Edits to a Minibinder Against a Pyridoxamine 5'-Phosphate Oxidase Family Protein

The target is a bacterial pyridoxamine 5'-phosphate oxidase family protein, and the binder is a 68-residue minibinder. Every structure and every binding effect described here is computed, not measured.

Target sequence: MDNNYFERGKQVLEENFGHMVEMCLASTANNNLSIRDLHAVYIDGKVYVLSRNGNKLMHDIAICPNVALCHGPHSMLGTARSIGHPAEPQNALIRKRLKREFSLDYDEYVDESNPDMRIVEITLTHAETYTRYHHYDIDFVAQTTVRDHTQPAFIYR

Starting design: MSKEDKEMLKKAFEQEKKIEKLRERLKQGGVSGKERKRLYQEIARLSEVAYDMLPSDLYQEFVRQKKA

This is the structural model for those sequences.
């Protein structure tokens, strides 16, 4: 079938979220839900956010890694894991990227002297994203994407 | 392929050239978050012409020719 839009769907997701965007992120543990706004950036099938060891998000993902994110009509599902402190050597590239995204404000939002600072990496399994004309339903596991026509006045859920 | 279809594909490849320049800029080091946002917004604008306005059969043909 020549109508798989997976590469185009990923391009659209990158166009919408390949820079820092404030997103709503939901997490769960023990049949309880929690939700918060945080800054996120999409890079090649993954979303990166900052957190602090010991907060609710970090507690939840240690028990159940499944998370959801949304921004307007766009949504993402994935599995989250801590990749450690920003200053750890394996994080050098993502740390550099996050510094550029926050620019001069990095040190106000990211306190690297705090040993509890963490980067959370979310490996996406599913996303829905939009251009002006089209909706993309992206399945990262199957590497498939269905493209539909964006309705000018559709109802967000 | 109709004359209209060939013109649509030609225009799509013209926009693709512009998009590829912007994507190359994104691959270079030193791009700030503000500049990255601006570049992605411009890519999205050009992509409306290159990809989103193509009927699905022409989009698949565009992808096939791009790979060749």
């Amino acid at each position: 079938m020549d109508n798989n839009y997976f590469e185009r769907g990923k391009q659209v997701l990158e166009e919408n979220f390949g820079h820092m965007v404030e997103m709503c992120l939901a997490s769960t543990a023990n049949n309880n839900l929690s939700i918060r706004d945080l800054h996120a950036v999409y890079i090649d099938g993954k979303v990166y956010v900052l957190s602090r060891n010991g907060n609710k998000l970090m507690h939840d993902i240690a028990i159940c890694p499944n998370v959801a994110l949304c921004h307007g009509p766009h949504s993402m599902l994935g599995t989250a894991r801590s990749i450690g402190h920003p200053a750890e050597p394996q994080n050098a590239l993502i740390r550099k990227r996050l510094k550029r995204e926050f620019s001069l404000d990095y040190d106000e939002y990211v306190d690297e002297s705090n040993p509890d600072m963490r980067i959370v990496e979310i490996t996406l399994t599913h996303a829905e994203t939009y251009t002006r004309y089209h909706h993309y339903d992206i399945d990262f596991v199957a590497q498939t994407t269905v493209r539909d026509h964006t309705q000018p006045a559709f109802i967000y859920r | 392929m109709s004359k209209e279809d060939k013109e649509m594909l030609k225009k799509a490849f013209e926009q693709e050239k512009k998009i590829e320049k912007l994507r190359e800029r994104l691959k270079q080091g030193g791009v700030s978050g503000k500049e990255r946002k601006r570049l992605y917004q411009e890519i999205a604008r050009l992509s409306e012409v290159a990809y989103d306005m193509l009927p699905s059969d022409l989009y698949q043909e565009f992808v096939r020719q791009k790979k060749a």

1. Introduced into helix 2 of this binder, R36E is a predicted setback for binding. In the starting design, R36 lies against the target's H19 and forms a salt bridge with its E101. E36 pairs with the target's R100 instead, but now sits close to E101, which carries the same charge. That repulsion plausibly outweighs the new pairing. Nearby, Y40 of the binder gains contact with the target's H19 but loses its hydrogen bond to E14 and its packing against E15. The starting design remains the working design.

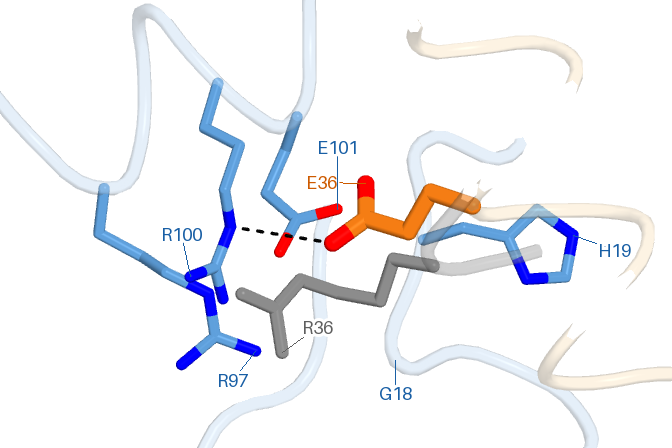
Close-up of R36E, with the old side chain in gray, the new one in orange and the target's G18, H19, R97, R100 and E101 in blue. Here and below, any dashes link polar atoms that lie close in one sampled model; only those that persist from model to model count as bonds in the text.

2. The next design joins Y51F, on helix 2, with Q60E, on helix 3, and the model expects a loss of affinity. F51 still rests against the target's R8, as Y51 does. Residue 60 only grazes the target either way, near N4 and Y5 as glutamine and near M1 and N4 as glutamate. Other binder residues shift: R23 loses its salt bridge with the target's E14, R36 leaves H19, and Y40 trades its hydrogen bond to E14 for bonds to E101 and the backbone of G18. These mixed changes don't clearly explain the result, and neither replacement can be singled out. The working design stays as it was.

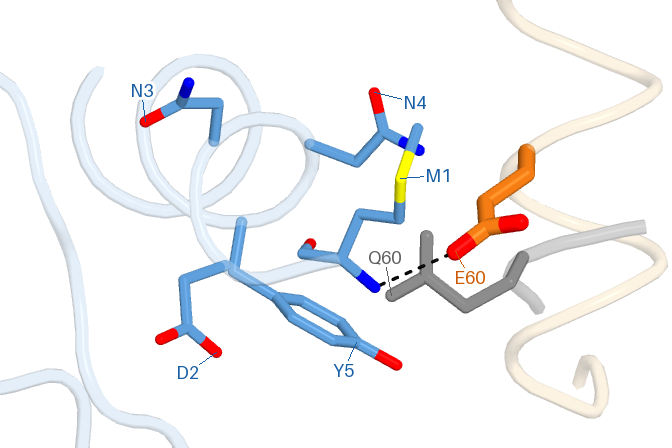
Close-up of Q60E, with the target's M1, D2, N3, N4 and Y5.

3. The model says that R36S + L54P, the first on helix 2 and the second in the loop before helix 3, greatly weakens the interface with the target. In the working design, R36 holds the target's E101 through a salt bridge and lies against H19, while L54 has no lasting contact with the target. With both replacements in place, the model no longer settles on a dependable position for the binder, so there are no new contacts to interpret. Proline is rigid and may disturb the turn between the helices, but this pair can't separate that from the loss of R36. Neither replacement is kept.

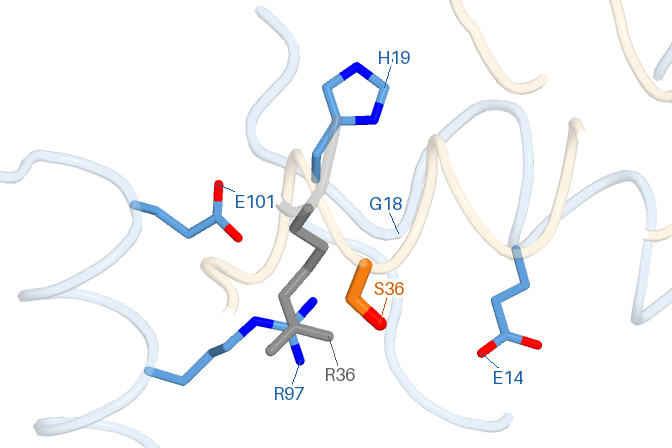
Close-up of R36S, laid onto the earlier design's pose, with the target's E14, G18, H19, R97 and E101.

4. Next to the working design, the R23V + A44T variant is predicted to bind the target far worse. R23, on helix 1, forms salt bridges with the target's E14 and E15; A44, on helix 2, makes only slight contact with E15. Valine has no charge to offer those two glutamates, which is a plausible reason for the drop. The threonine came along with it, though, and its share is unknown. The predicted complex is too uncertain to show what either new side chain does, and the working design is unchanged.

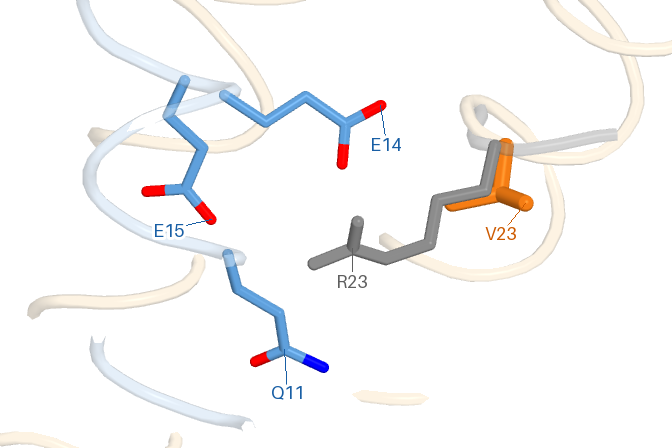
Close-up of R23V, laid onto the earlier design's pose, with the target's Q11, E14 and E15.

5. Change: G30D + R36E. The computed effect on the binder's hold on the target is a looser one. Residue 30 lies in the loop between helices 1 and 2 and has no steady contact with the target as glycine or as aspartate. At position 36, the salt bridge to the target's E101 again gives way to one with R100, leaving E36 near the like-charged E101. That repulsion may again be the cost, since R36E alone was also predicted to be worse. What G30D adds is not isolated. Both replacements are dropped.

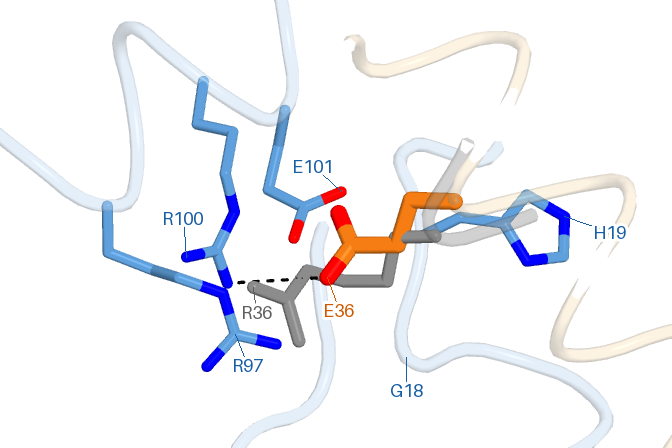
Close-up of R36E, with the target's G18, H19, R97, R100 and E101.

6. Introduced together, E48D on helix 2 and S56D on helix 3 are a predicted improvement for binding. E48 lies against the target's R132 and Y133; D48 keeps both contacts and adds packing and a salt bridge with R157. S56 has only light contact with the target's Y5 and R147, whereas D56 hydrogen-bonds to Y5 and forms a salt bridge with R147. The binder's D52 also gains hydrogen bonds to H134, through its side chain and its backbone. Negative charge facing arginines is a likely source of the gain, though the two replacements were not tested apart. This becomes the working design, carrying D48 and D56.

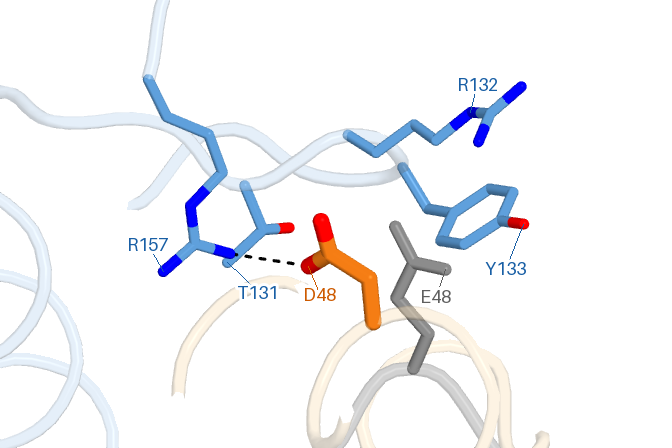
Close-up of E48D, with the target's T131, R132, Y133 and R157.

7. For R23T + Q60T, on helices 1 and 3, the computed flag is a large loss of affinity. In the working design, R23 forms a salt bridge with the target's E15, and Q60 hydrogen-bonds to N4. Threonine is polar but uncharged, so it can't replace the arginine's salt bridge, and it is shorter than the glutamine it replaces at position 60. Either loss could matter, and the pair doesn't say which dominates. The model gives no reliable placement for the altered binder. The working design keeps R23 and Q60.

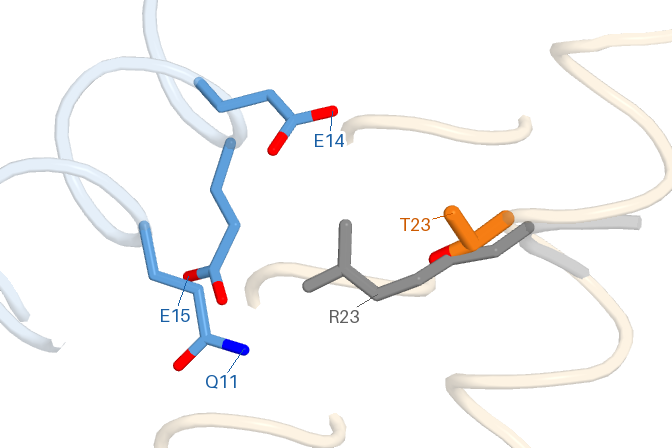
Close-up of R23T, laid onto the earlier design's pose, with the target's Q11, E14 and E15.

8. The model says that A44W + D48V, both on helix 2, greatly weakens the interface with the target. A44 is a small residue resting against the target's R157, and D48 forms a salt bridge with that same arginine while touching R132 and Y133. Valine removes the negative charge and tryptophan brings far more bulk, so either could plausibly do harm. Tested together, they can't be ranked, and the predicted arrangement is too unsure to supply new contacts. A44 and D48 stay in the working design.

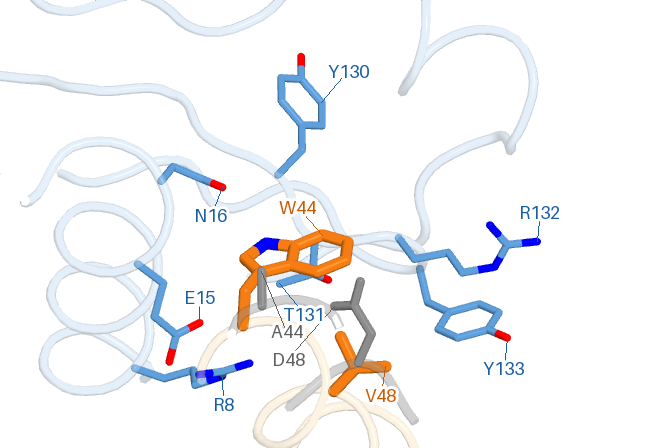
Close-up of A44W and D48V, with the target's R8, E15, N16, Y130, T131, R132 and Y133.

9. Next to the working design, the R36S variant, altered on helix 2, is predicted to bind the target better. R36 has many contacts here: packing against the target's H19 and E101, a salt bridge with E101, and hydrogen bonds to the backbone of R100 and E101. S36 keeps only a hydrogen bond to E101. Elsewhere, the backbone of the binder's L26 gains a hydrogen bond to R100, and Y40 gains one to R97 while losing its bond to E14 and its packing against E15. The small side chain may let neighboring residues settle closer, but the contacts alone don't prove it. S36 joins the working design.

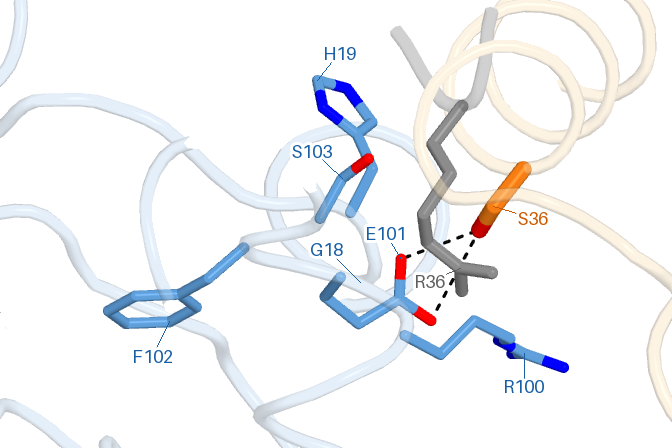
Close-up of R36S, with the target's G18, H19, R100, E101, F102 and S103.

10. Change: G33A + K37R, both on helix 2. The predicted effect on the binder's hold on the target is neither tighter nor looser. A33 keeps the backbone hydrogen bond that G33 makes with the target's R100 and adds contact with E101. R37 lies against H19 just as K37 does, and the binder's A44 gains contact with R157. Both replacements are modest, and the second preserves positive charge, which fits a neutral result. With no predicted gain, the working design keeps G33 and K37.

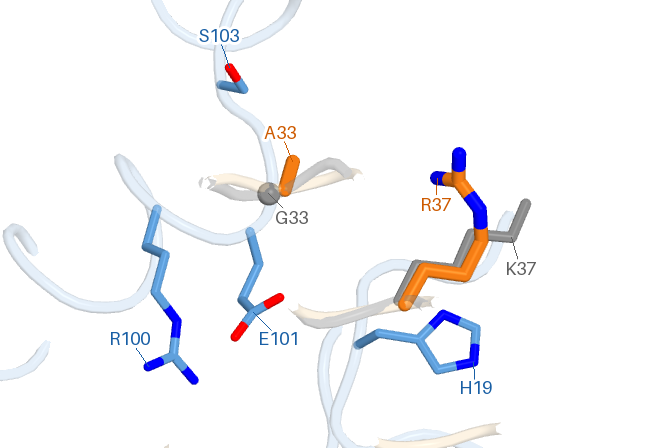
Close-up of G33A and K37R, with the target's H19, R100, E101 and S103.

11. Introduced into helices 2 and 3, Y40W + Y59P is predicted to be a large setback for binding. Y40 nestles against the target's E14, G18 and H19 and hydrogen-bonds to R97; Y59 rests against Y5 and R8. Proline lacks the aromatic ring of tyrosine and fits poorly inside a helix, so Y59P is a reasonable suspect. Y40W also gives up the tyrosine's hydroxyl, however, and the two effects are not separated. The model offers no trustworthy pose, and both tyrosines remain.

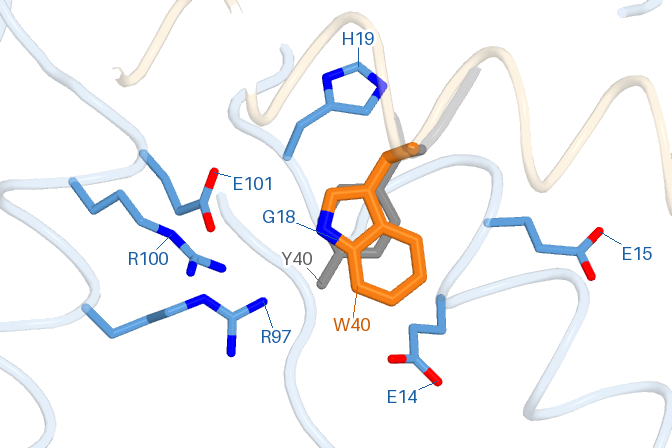
Close-up of Y40W, laid onto the earlier design's pose, with the target's E14, E15, G18, H19, R97, R100 and E101.

12. The next design carries D56W + Y59Q, both on helix 3, and the prediction points to a large loss of affinity. D56 hydrogen-bonds to the target's Y5 and forms a salt bridge with R147, while Y59 lies against Y5 and R8. Tryptophan cannot supply the negative charge that faces R147, and glutamine has no aromatic ring. Both losses are plausible contributors, but the pair leaves their shares open. No dependable contacts are predicted for either new residue. The working design is retained.

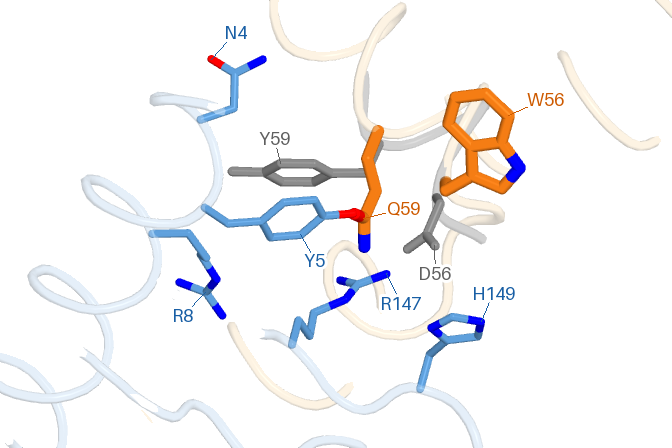
Close-up of D56W and Y59Q, laid onto the earlier design's pose, with the target's N4, Y5, R8, R147 and H149.

13. The model says that R23L + Y59S, on helices 1 and 3, greatly weakens the interface with the target. Here the binder is predicted to sit in a different place. L23 no longer meets the target's E15 but lies against E88 and P89, and S59 hydrogen-bonds to K96 rather than resting on Y5 and R8. Losing the positive charge at 23 and the aromatic ring at 59 may release the original arrangement, though neither is shown to do so alone. The working design is unchanged.

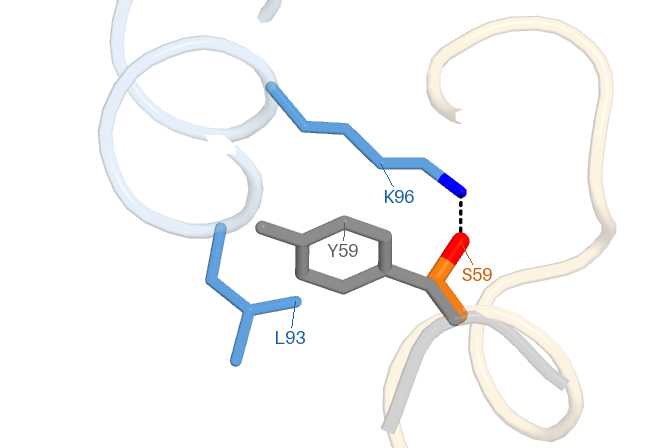
Close-up of Y59S, with the old binder laid onto the new pose and the target's L93 and K96.

14. Next to the working design, the R23N variant is predicted to bind the target far worse. This replacement on helix 1 stands alone, so the effect belongs to position 23. R23 forms a salt bridge with the target's E15; asparagine is polar but uncharged and shorter, so it can't do the same. Loss of that charge is the likely reason. The model is unsure where the altered binder sits, and R23 is kept.

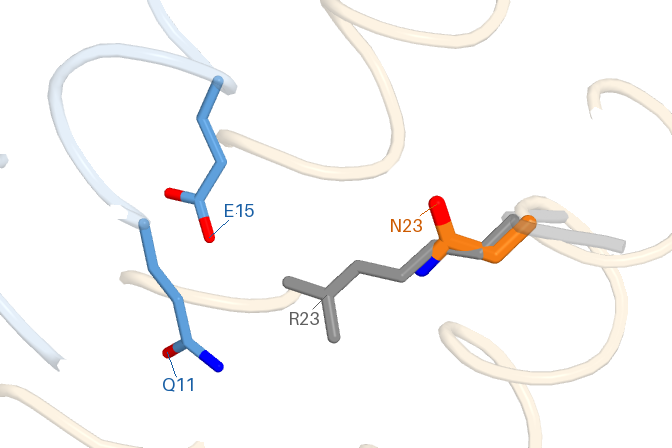
Close-up of R23N, laid onto the earlier design's pose, with the target's Q11 and E15.

15. Change: R23M, again on helix 1. The computed effect on the binder's hold on the target is a much looser one. Methionine is long and flexible, but it has no charge with which to pair with the target's E15. Length without charge therefore appears insufficient here. The predicted pose is again too uncertain to reveal replacement contacts, and the working design still carries R23.

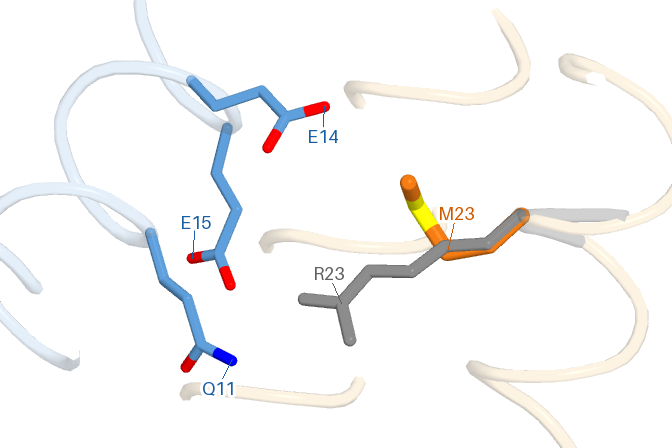
Close-up of R23M, laid onto the earlier design's pose, with the target's Q11, E14 and E15.

16. Introduced into the middle of helix 2, S47K is predicted to be a large setback for binding. S47 is small and hydrogen-bonds to two of the target's residues, R8 and E15. Lysine is much longer and positively charged, so it may crowd this spot and repel R8, even with E15 close by. The model finds no firm placement that would show where the lysine goes. S47 stays.

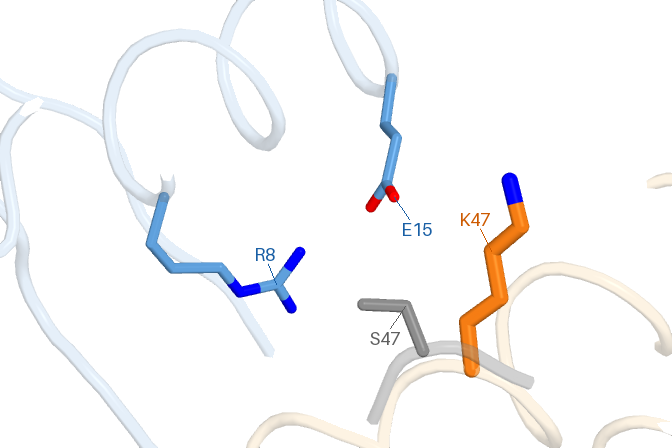
Close-up of S47K, with the target's R8 and E15.

17. D56W, on helix 3, now appears by itself, and the model flags a large loss of affinity. D56 makes a hydrogen bond to the target's Y5 and a salt bridge with R147. Tryptophan is bulky and uncharged, so the likely cost is the pairing with R147. Position 56 is thus sensitive on its own, without any change at Y59. No reliable pose emerges, and the working design keeps D56.

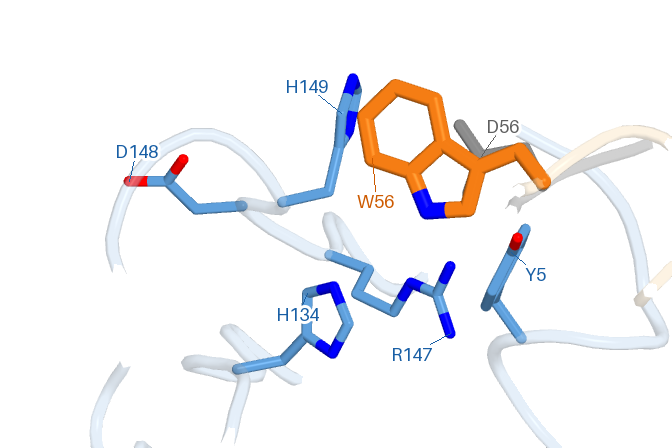
Close-up of D56W, laid onto the earlier design's pose, with the target's Y5, H134, R147, D148 and H149.

18. The model says that A12T + E16D, both on helix 1, strengthens the interface with the target. Neither position has steady contact with the target before or after the change, so the contacts don't explain the gain. The replacements may act through the binder's own structure, but that is only a possibility, and their separate contributions are unknown. T12 and D16 are carried into the working design.

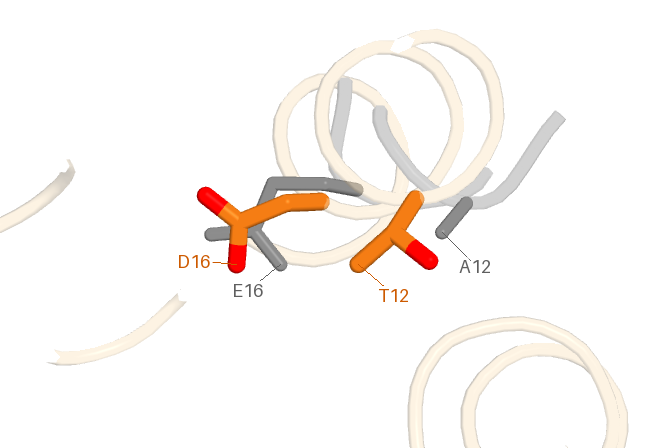
Close-up of A12T and E16D, with no target residue close enough to be drawn.

19. Next to the working design, the R23V variant, altered on helix 1, is predicted to bind the target far worse. R23 forms its salt bridge with the target's E15, whereas V23 rests against P89 in a different predicted pose. Valine is uncharged, so the likely reason is once more the lost attraction to E15. With no second replacement present, the effect can be assigned to position 23. The working design keeps its arginine.

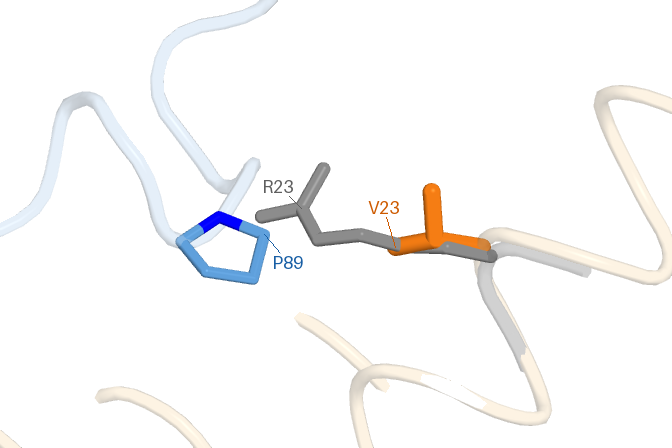
Close-up of R23V, with the old binder laid onto the new pose and the target's P89.

The overall best is the design that combines A12T, E16D, R36S, E48D and S56D. It is predicted to bind far better than the starting design, and its modelled interface is confident.

Final design: MSKEDKEMLKKTFEQDKKIEKLRERLKQGGVSGKESKRLYQEIARLSDVAYDMLPDDLYQEFVRQKKA

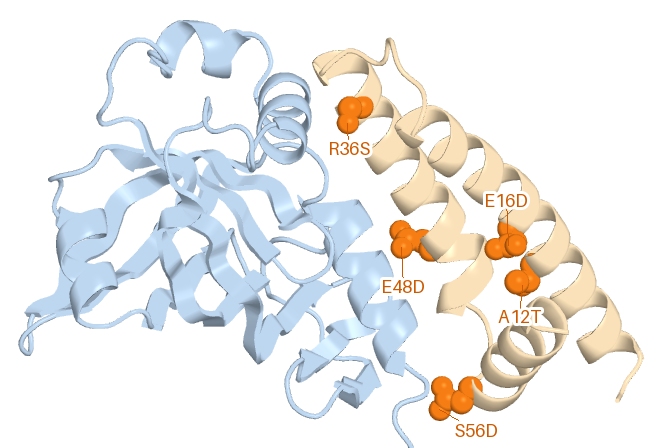
The whole final complex, with the target in pale blue, the binder in pale orange and the side chains that differ from the start as orange spheres.

What this target wants from a binder

The predictions favor matching charge to charge. Position 23 needs a positive side chain facing the target's E15: arginine serves, and valine, asparagine and methionine each fail alone in the model. Threonine and leucine also fare badly, though each came with a second change. Lysine was never tried there.

Negative side chains suit the other end of the interface. D56 faces the target's R147, and replacing it with tryptophan alone is predicted to be very costly. D48 faces R157, and D52 pairs with R8. The gain from D48 and D56 came jointly, and the loss with valine at 48 came alongside a tryptophan at 44.

Position 36 favors a small polar residue. Serine improves the prediction in the later working design, while glutamate, close to the target's E101, does not help. Serine fared badly beside L54P in the starting design, which casts suspicion on the proline without proving it. Position 47 also favors small and polar; a lysine near R8 is best avoided.

Y40 and Y59 supply aromatic contact, Y40 against E14, G18 and H19 and Y59 against Y5 and R8. Keeping both is the cautious choice, although their replacements were only tested in pairs. Position 37 appears to accept either lysine or arginine against H19.

Finally, A12T + E16D shows that residues away from the interface can matter to the prediction, for reasons the contacts leave open.